The target is an XRE family transcriptional regulator from Cupriavidus necator.

Target sequence: MFCFEYGTSNVYAQLGFADAEEIPLKANIVKDITHRIQVSGLRLSEAATLLETSQSDLLLALCGKFQSFRAAELHNWLDRLSIFLR

Starting nanobody binder, numbered sequentially along the chain: QVQLQESGGGLVQAGGSLRLSCAASGRTFIIASIGWFRQAPGKEREFVATVRWKDGTTVYADFVKGRFTLSRDNAKNMVYLQMNSLKPEDTAVYYCGARLGPRFSTSSSTYNYWGQGTQVTVSS

Here is the predicted structure of the unmutated complex.
């Protein structure tokens, strides 16, 4: 559970996805990243290594603090997960 | 998370051959590539060869010059380094390393898991 210590197990509910469905491409990308990590069996530390990012940055993004990340960076993360999981 | 164990080292005459094995165990599904490195006394670890886990793509260091062949047995989670035409300068401890990152790397600092090493000694 990526956000358990942060007090949320429902990242997309905290993100307010329903309120911003037309706008935040980033939120949809993060949802996809979260799902792929969860079904892959990867630990957070392993996922951070695969994405060539820090565990703390990854955790921030997965727990709703993704606004400071560029969409291109989040797309790159999704691409790397797709390559690994292929 | 991943454990690596090298075997197959030993003493051999110049011009001889050895086959090194690297056995991977644990969470092996996270491995992107396996590489061989070597370290002589007083030197840094030197890249020898690497193989991408899923597609078998290999890269060799220039000093190998076709003398070494890297192969993989996916079913057994084994990587083999066949070393032919051995020279005294090949004397070193040989390590296998596993890398999780999606890109190839010849830098030992980017490898995440290491075996304990196996000694190769080539006498003249």
């Amino acid at each position: 559970m990526f956000c358990f210590e942060y007090g949320t197990s429902n990242v997309y509910a905290q993100l307010g996805f329903a309120d911003a469905e037309e706008i935040p491409l980033k939120a949809n990308i993060v949802k996809d990243i979260t799902h792929r990590i969860q079904v892959s069996g990867l630990r957070l530390s392993e996922a951070a290594t695969l994405l060539e990012t820090s565990q703390s940055d990854l955790l921030l993004a997965l727990c709703g603090k993704f606004q400071s990340f560029r969409a291109a960076e989040l797309h790159n993360w999704l691409d790397r997960l797709s390559i690994f999981l292929r | 998370q991943v454990q690596l164990q090298e075997s197959g080292g030993g003493l051999v005459q110049a011009g001889g051959s050895l086959r090194l094995s690297c056995a991977a165990s644990g969470r092996t599904f996270i491995i992107a590539s396996i590489g061989w490195f070597r370290q002589a006394p007083g030197k840094e670890r030197e890249f020898v060869a690497t193989v991408r886990w899923k597609d078998g793509t290999t890269v060799y260091a220039d000093f190998v010059k076709g003398r070494f062949t890297l192969s993989r047995d996916n079913a057994k989670n084994m990587v083999y380094l066949q070393m032919n035409s051995l020279k005294p300068e090949d004397t070193a401890v040989y390590y296998c390393g596993a890398r999780l990152g999606p890109r190839f790397s010849t830098s030992s600092s980017t490898y995440n898991y290491w075996g304990q090493g196996t000694q190769v000694t080539v006498s003249s």

All structures and binding effects here are computed rather than measured.

What happens to binding if we go with R103->Y? In the binder's CDR3, R103 forms a salt bridge with target E52 but lies near the positively charged target R80.

Result: Predicted binding improves greatly, and this candidate becomes the parent sequence, on which substitutions are built. Y103 rests against target R80 and I83, probably replacing charge repulsion with ring packing. Elsewhere, binder N112 gains contact with target T49, and binder R99 now lies near target R80.

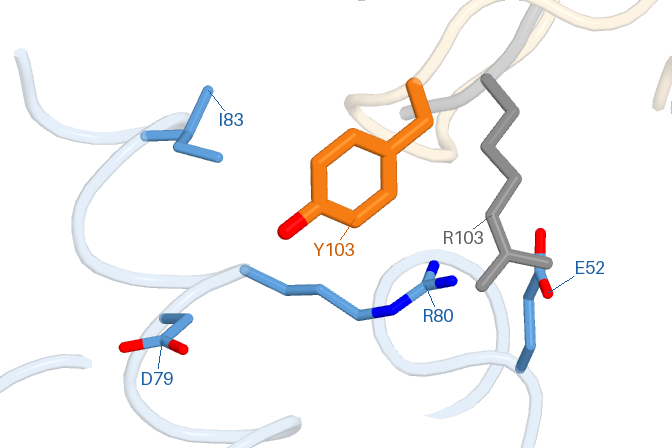
R103->Y is shown with target E52, D79, R80 and I83, with the old side chain gray, the new one orange and target residues blue. Each close-up shows one of several predicted models, with close polar atoms joined by dashes; the text follows the consensus of the predictions, so the two can differ.

How does F29->L compare with the parent sequence in affinity? F29, in CDR1, lies against target G41 and F84.

Result: It is predicted to fall far short, and no reliable binding arrangement emerges. Leucine is still hydrophobic, so the missing feature may be the broad, flat ring.

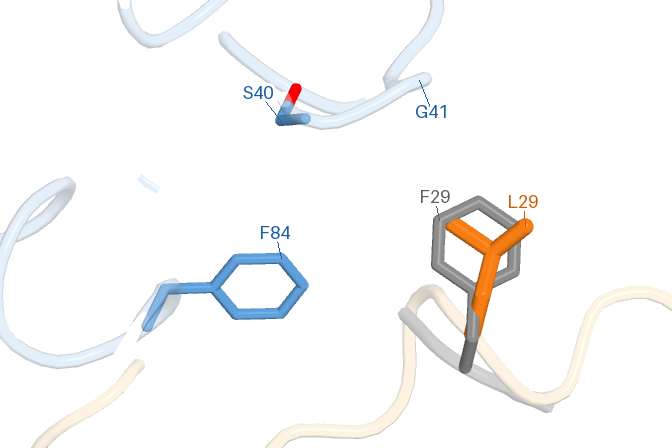
F29->L is shown with target S40, G41 and F84.

If N112->L were built, changing a CDR3 residue that touches target T49, would it beat the parent sequence?

Result: Probably not; its modelled binding is far weaker, and its placement is uncertain. Leucine is close to asparagine in size but lacks the polar amide, which may suit this spot or help shape the loop.

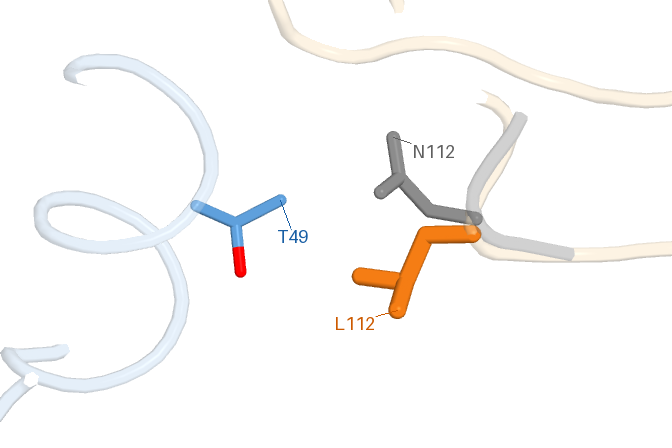
N112->L is shown beside target T49.

Suppose we introduce F29->I, replacing the CDR1 ring that meets target G41 and F84. What happens to binding?

Result: Predicted binding decreases sharply, with no dependable model of the complex. Isoleucine fares like leucine, suggesting that hydrophobic character alone cannot replace the aromatic ring.

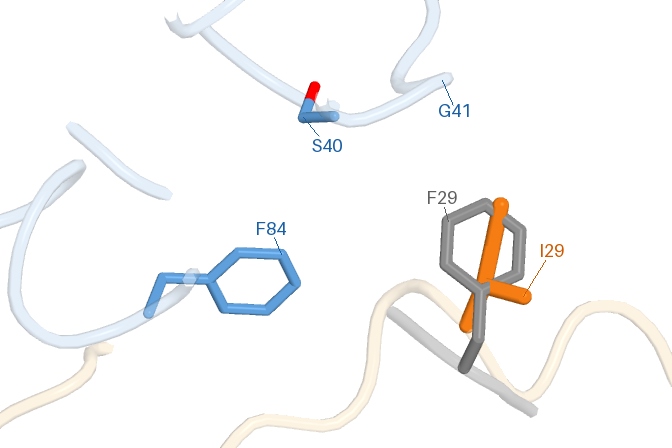
F29->I is shown with target S40, G41 and F84.

Is binding increased, decreased or unchanged by N112->D, at the CDR3 contact with target T49?

Result: Greatly decreased, by prediction, and the binder cannot be placed reliably. Aspartate keeps asparagine's shape but trades a hydrogen-bond donor for a negative charge, and either change could be responsible.

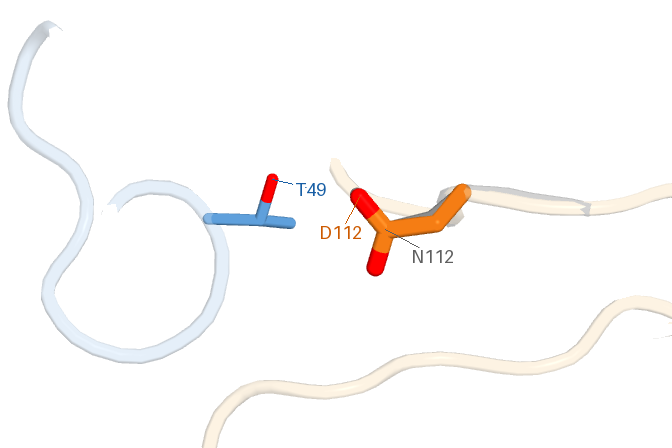
N112->D is overlaid on the parent sequence's pose, beside target T49.

Is the interaction likely to be reinforced by K54->V? K54, in CDR2, forms a hydrogen bond to the backbone of target F84.

Result: No, it is expected to be badly undermined, and the binding arrangement becomes uncertain. Valine's short, nonpolar side chain has neither lysine's reach nor its donor group, so the backbone link is presumably lost.

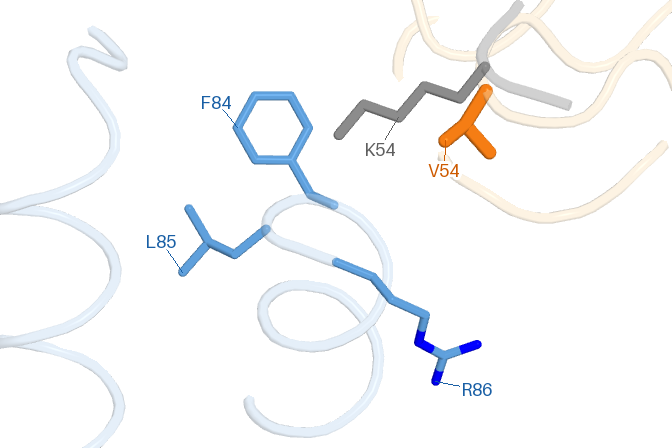
K54->V is overlaid on the parent sequence's pose, with target F84, L85 and R86.

What happens to binding with R27->G? In CDR1, R27 forms a salt bridge with target E46 and a hydrogen bond to the backbone of target G41. It also lies against E46 and, despite their shared charge, target R43.

Result: Predicted binding gets much weaker, with no trustworthy placement. Glycine removes the side chain and adds backbone flexibility, probably depriving CDR1 of an anchor.

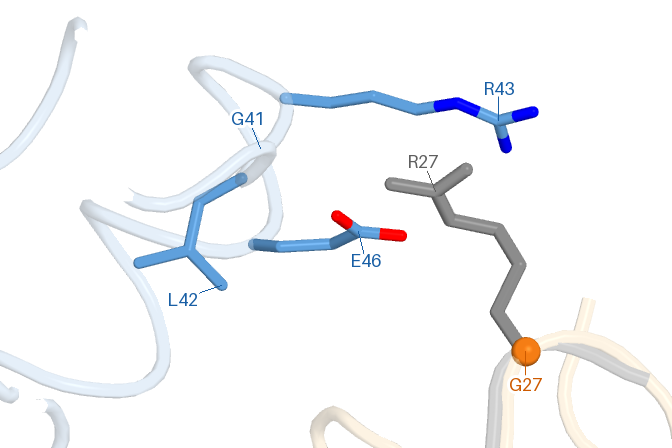
R27->G is overlaid on the parent sequence's pose, with target G41, L42, R43 and E46.

How does N112->Y, which replaces the CDR3 asparagine touching target T49, compare with the parent sequence in affinity?

Result: Its predicted affinity falls far short. Y112 still touches T49, and binder L100 gains contact with target L50, so the contacts do not explain the loss. Alongside the leucine and aspartate candidates, this suggests a preference for a small, neutral, polar side chain.

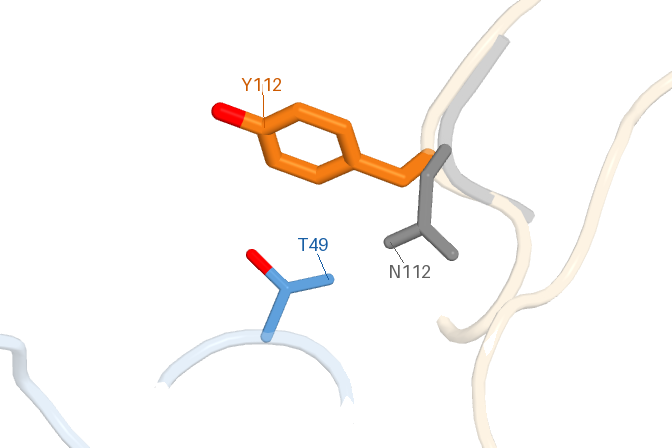
N112->Y is shown beside target T49.

If Y103->F were built, would it outbind the parent sequence? This CDR3 tyrosine rests against target R80 and I83.

Result: Probably not; its computed binding is far weaker. F103 touches the same residues, so the contacts offer no explanation. The hydroxyl is the only chemical difference and appears to matter, though no partner for it is identified.

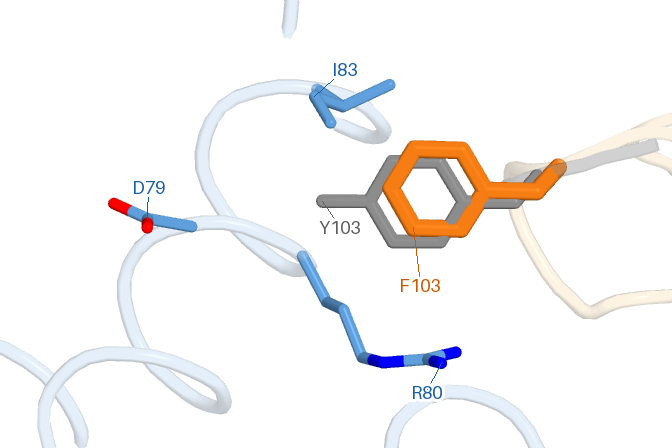
Y103->F is shown with target D79, R80 and I83.

Suppose we introduce L100->A, where the CDR3 leucine sits against E46 and T49 on a target helix. What happens to binding?

Result: Predicted binding drops steeply, and the complex has no well-defined arrangement. Alanine's methyl group is probably too small to cover the helix surface that leucine reaches.

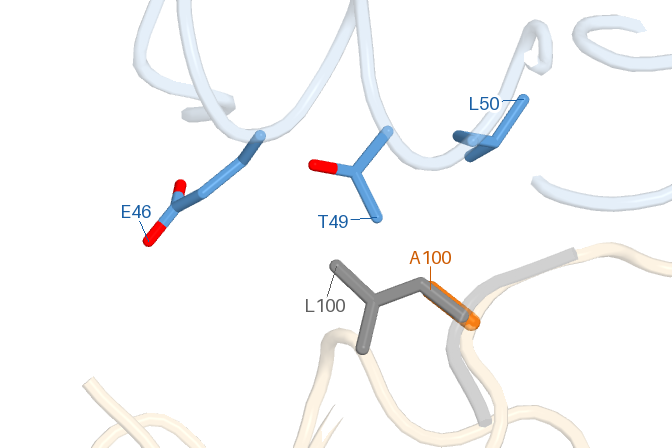
L100->A is shown with target E46, T49 and L50.

Is binding increased, decreased or unchanged by Y103->E, which replaces the CDR3 ring lying against target R80 and I83?

Result: Decreased, according to the prediction. E103 forms a salt bridge with R80 but comes near the negatively charged target E52, while binder Q1 gains contact with target E46. Like the original arginine, glutamate seems to attract one neighbor while repelling the other, and it gives up the ring packing.

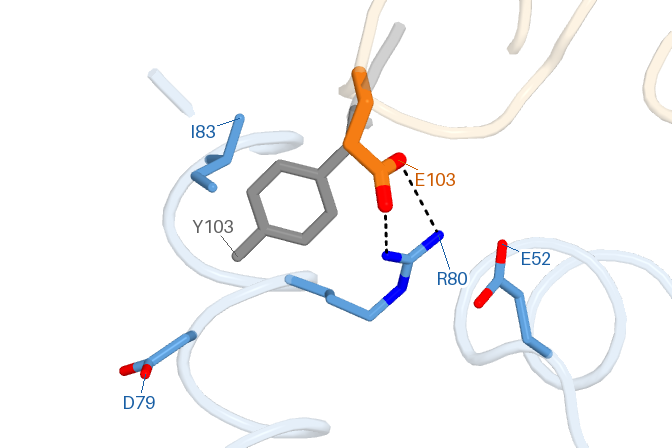
Y103->E is shown with target E52, D79, R80 and I83.

Is R27->D likely to reinforce the interaction? This CDR1 arginine contacts target R43, hydrogen-bonds to the target backbone at G41 and pairs with target E46.

Result: No, it is predicted to undermine it severely, leaving the binder's position unresolved. Aspartate is short and would probably repel E46. As with glycine, losing arginine's long, positive side chain is the likely cause.

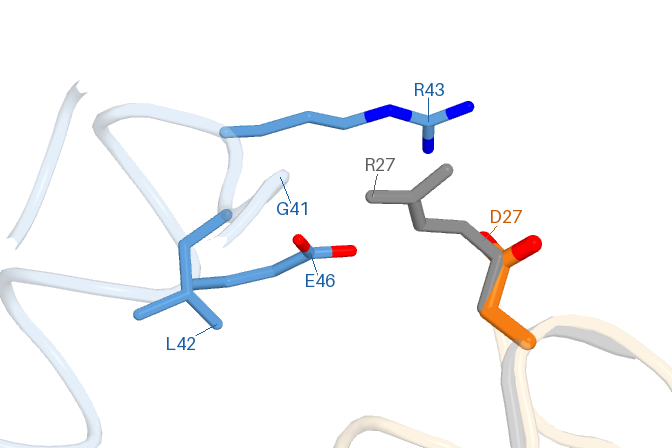
R27->D is overlaid on the parent sequence's pose, with target G41, L42, R43 and E46.

What happens to binding if we go with P102->V? P102, in CDR3, touches target L50, R80 and I83.

Result: Predicted binding improves greatly, and this candidate becomes the parent sequence. V102 keeps the contacts with R80 and I83 and exchanges L50 for target F84. Its branched side chain may fit this hydrophobic part of the helix better, and removing proline's backbone constraint may also help.

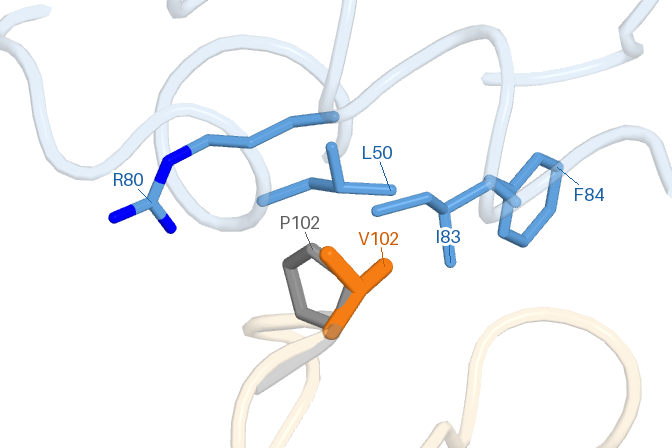
P102->V is shown with target L50, R80, I83 and F84.

How does Y103->V compare in affinity with the new parent sequence, whose CDR3 tyrosine still meets target R80 and I83?

Result: It is predicted to fall far short. V103 makes no consistent contact with the target, although binder Q1 now touches target E46. Valine is probably too short to reach the surface that tyrosine covers.

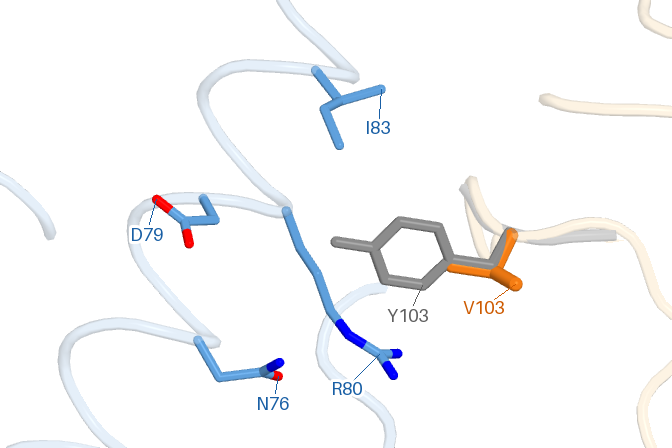
Y103->V is shown with target N76, D79, R80 and I83.

If Y103->W were built, enlarging the CDR3 ring that contacts target R80 and I83, would it beat the parent sequence?

Result: Probably not; its modelled binding is much weaker. W103 holds no stable contact with the target, and binder R99 is no longer near target R80. The larger ring may not fit tyrosine's place, shifting the loop or the whole binder.

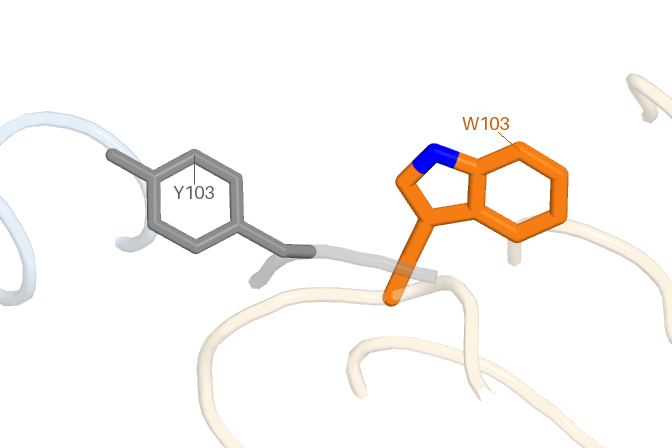
Y103->W is shown with the parent binder overlaid on the candidate's pose, where no target residue is near enough to draw.

Suppose we introduce L100->Q, at the CDR3 contact with target E46 and T49. What happens to binding?

Result: Predicted binding decreases greatly, and no reliable complex emerges. Glutamine has the length that alanine lacks but is polar, so this position appears to need both bulk and hydrophobic character.

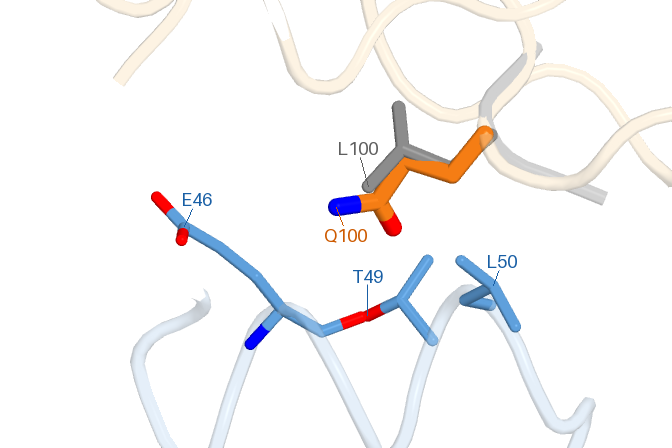
L100->Q is overlaid on the parent sequence's pose, with target E46, T49 and L50.

Is binding increased, decreased or unchanged by F29->D, where CDR1 meets target G41 and F84?

Result: Sharply decreased in the prediction, with the binder's placement in doubt. A small, charged side chain is probably a poor partner for F84, and like leucine and isoleucine it offers no ring.

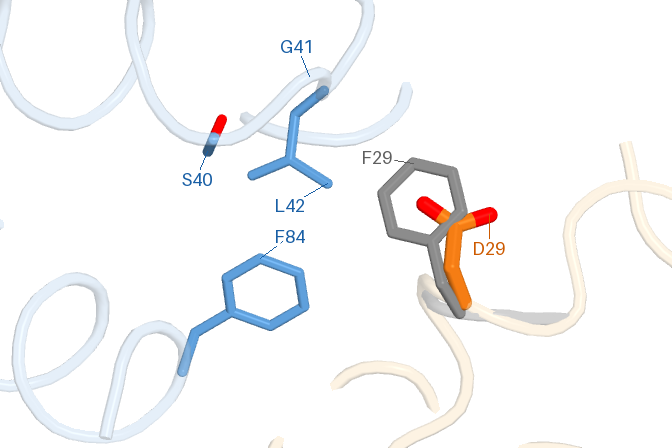
F29->D is overlaid on the parent sequence's pose, with target S40, G41, L42 and F84.

Which candidate is best overall? The one carrying R103->Y and P102->V is predicted to bind far better than the starting nanobody, and its interface is modelled with confidence.

Final sequence: QVQLQESGGGLVQAGGSLRLSCAASGRTFIIASIGWFRQAPGKEREFVATVRWKDGTTVYADFVKGRFTLSRDNAKNMVYLQMNSLKPEDTAVYYCGARLGVYFSTSSSTYNYWGQGTQVTVSS

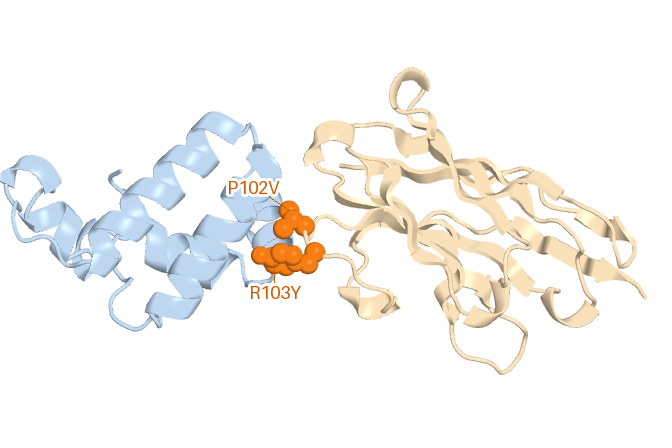
The final complex is shown with the target pale blue, the binder pale orange and the side chains from P102->V and R103->Y as orange spheres.

What does this target want from a binder? The predictions favor uncharged, closely fitting CDR3 side chains on the target helix bearing R80, I83 and F84: valine at binder position 102 and tyrosine at 103. They also favor hydrophobic leucine at 100, against target E46 and T49, and a small, neutral amide at 112, beside T49.

In the binder's other loops, they favor a long, positive R27 for target E46 and the G41 backbone, an aromatic F29 against target G41 and F84, and a long hydrogen-bond donor, K54, for the target backbone at F84 and R86. Binder I30 touches target L42 and E46, and binder R99 pairs with target E52, but neither is tested by substitution.

The predictions argue against shortening binder R27, K54 or L100, removing the ring at 29, making 100 polar, or making 112 hydrophobic, acidic or bulky. At 103 they disfavor either charge, probably because target E52 and R80 are both close, and neither valine nor the other aromatic rings tried can stand in for tyrosine.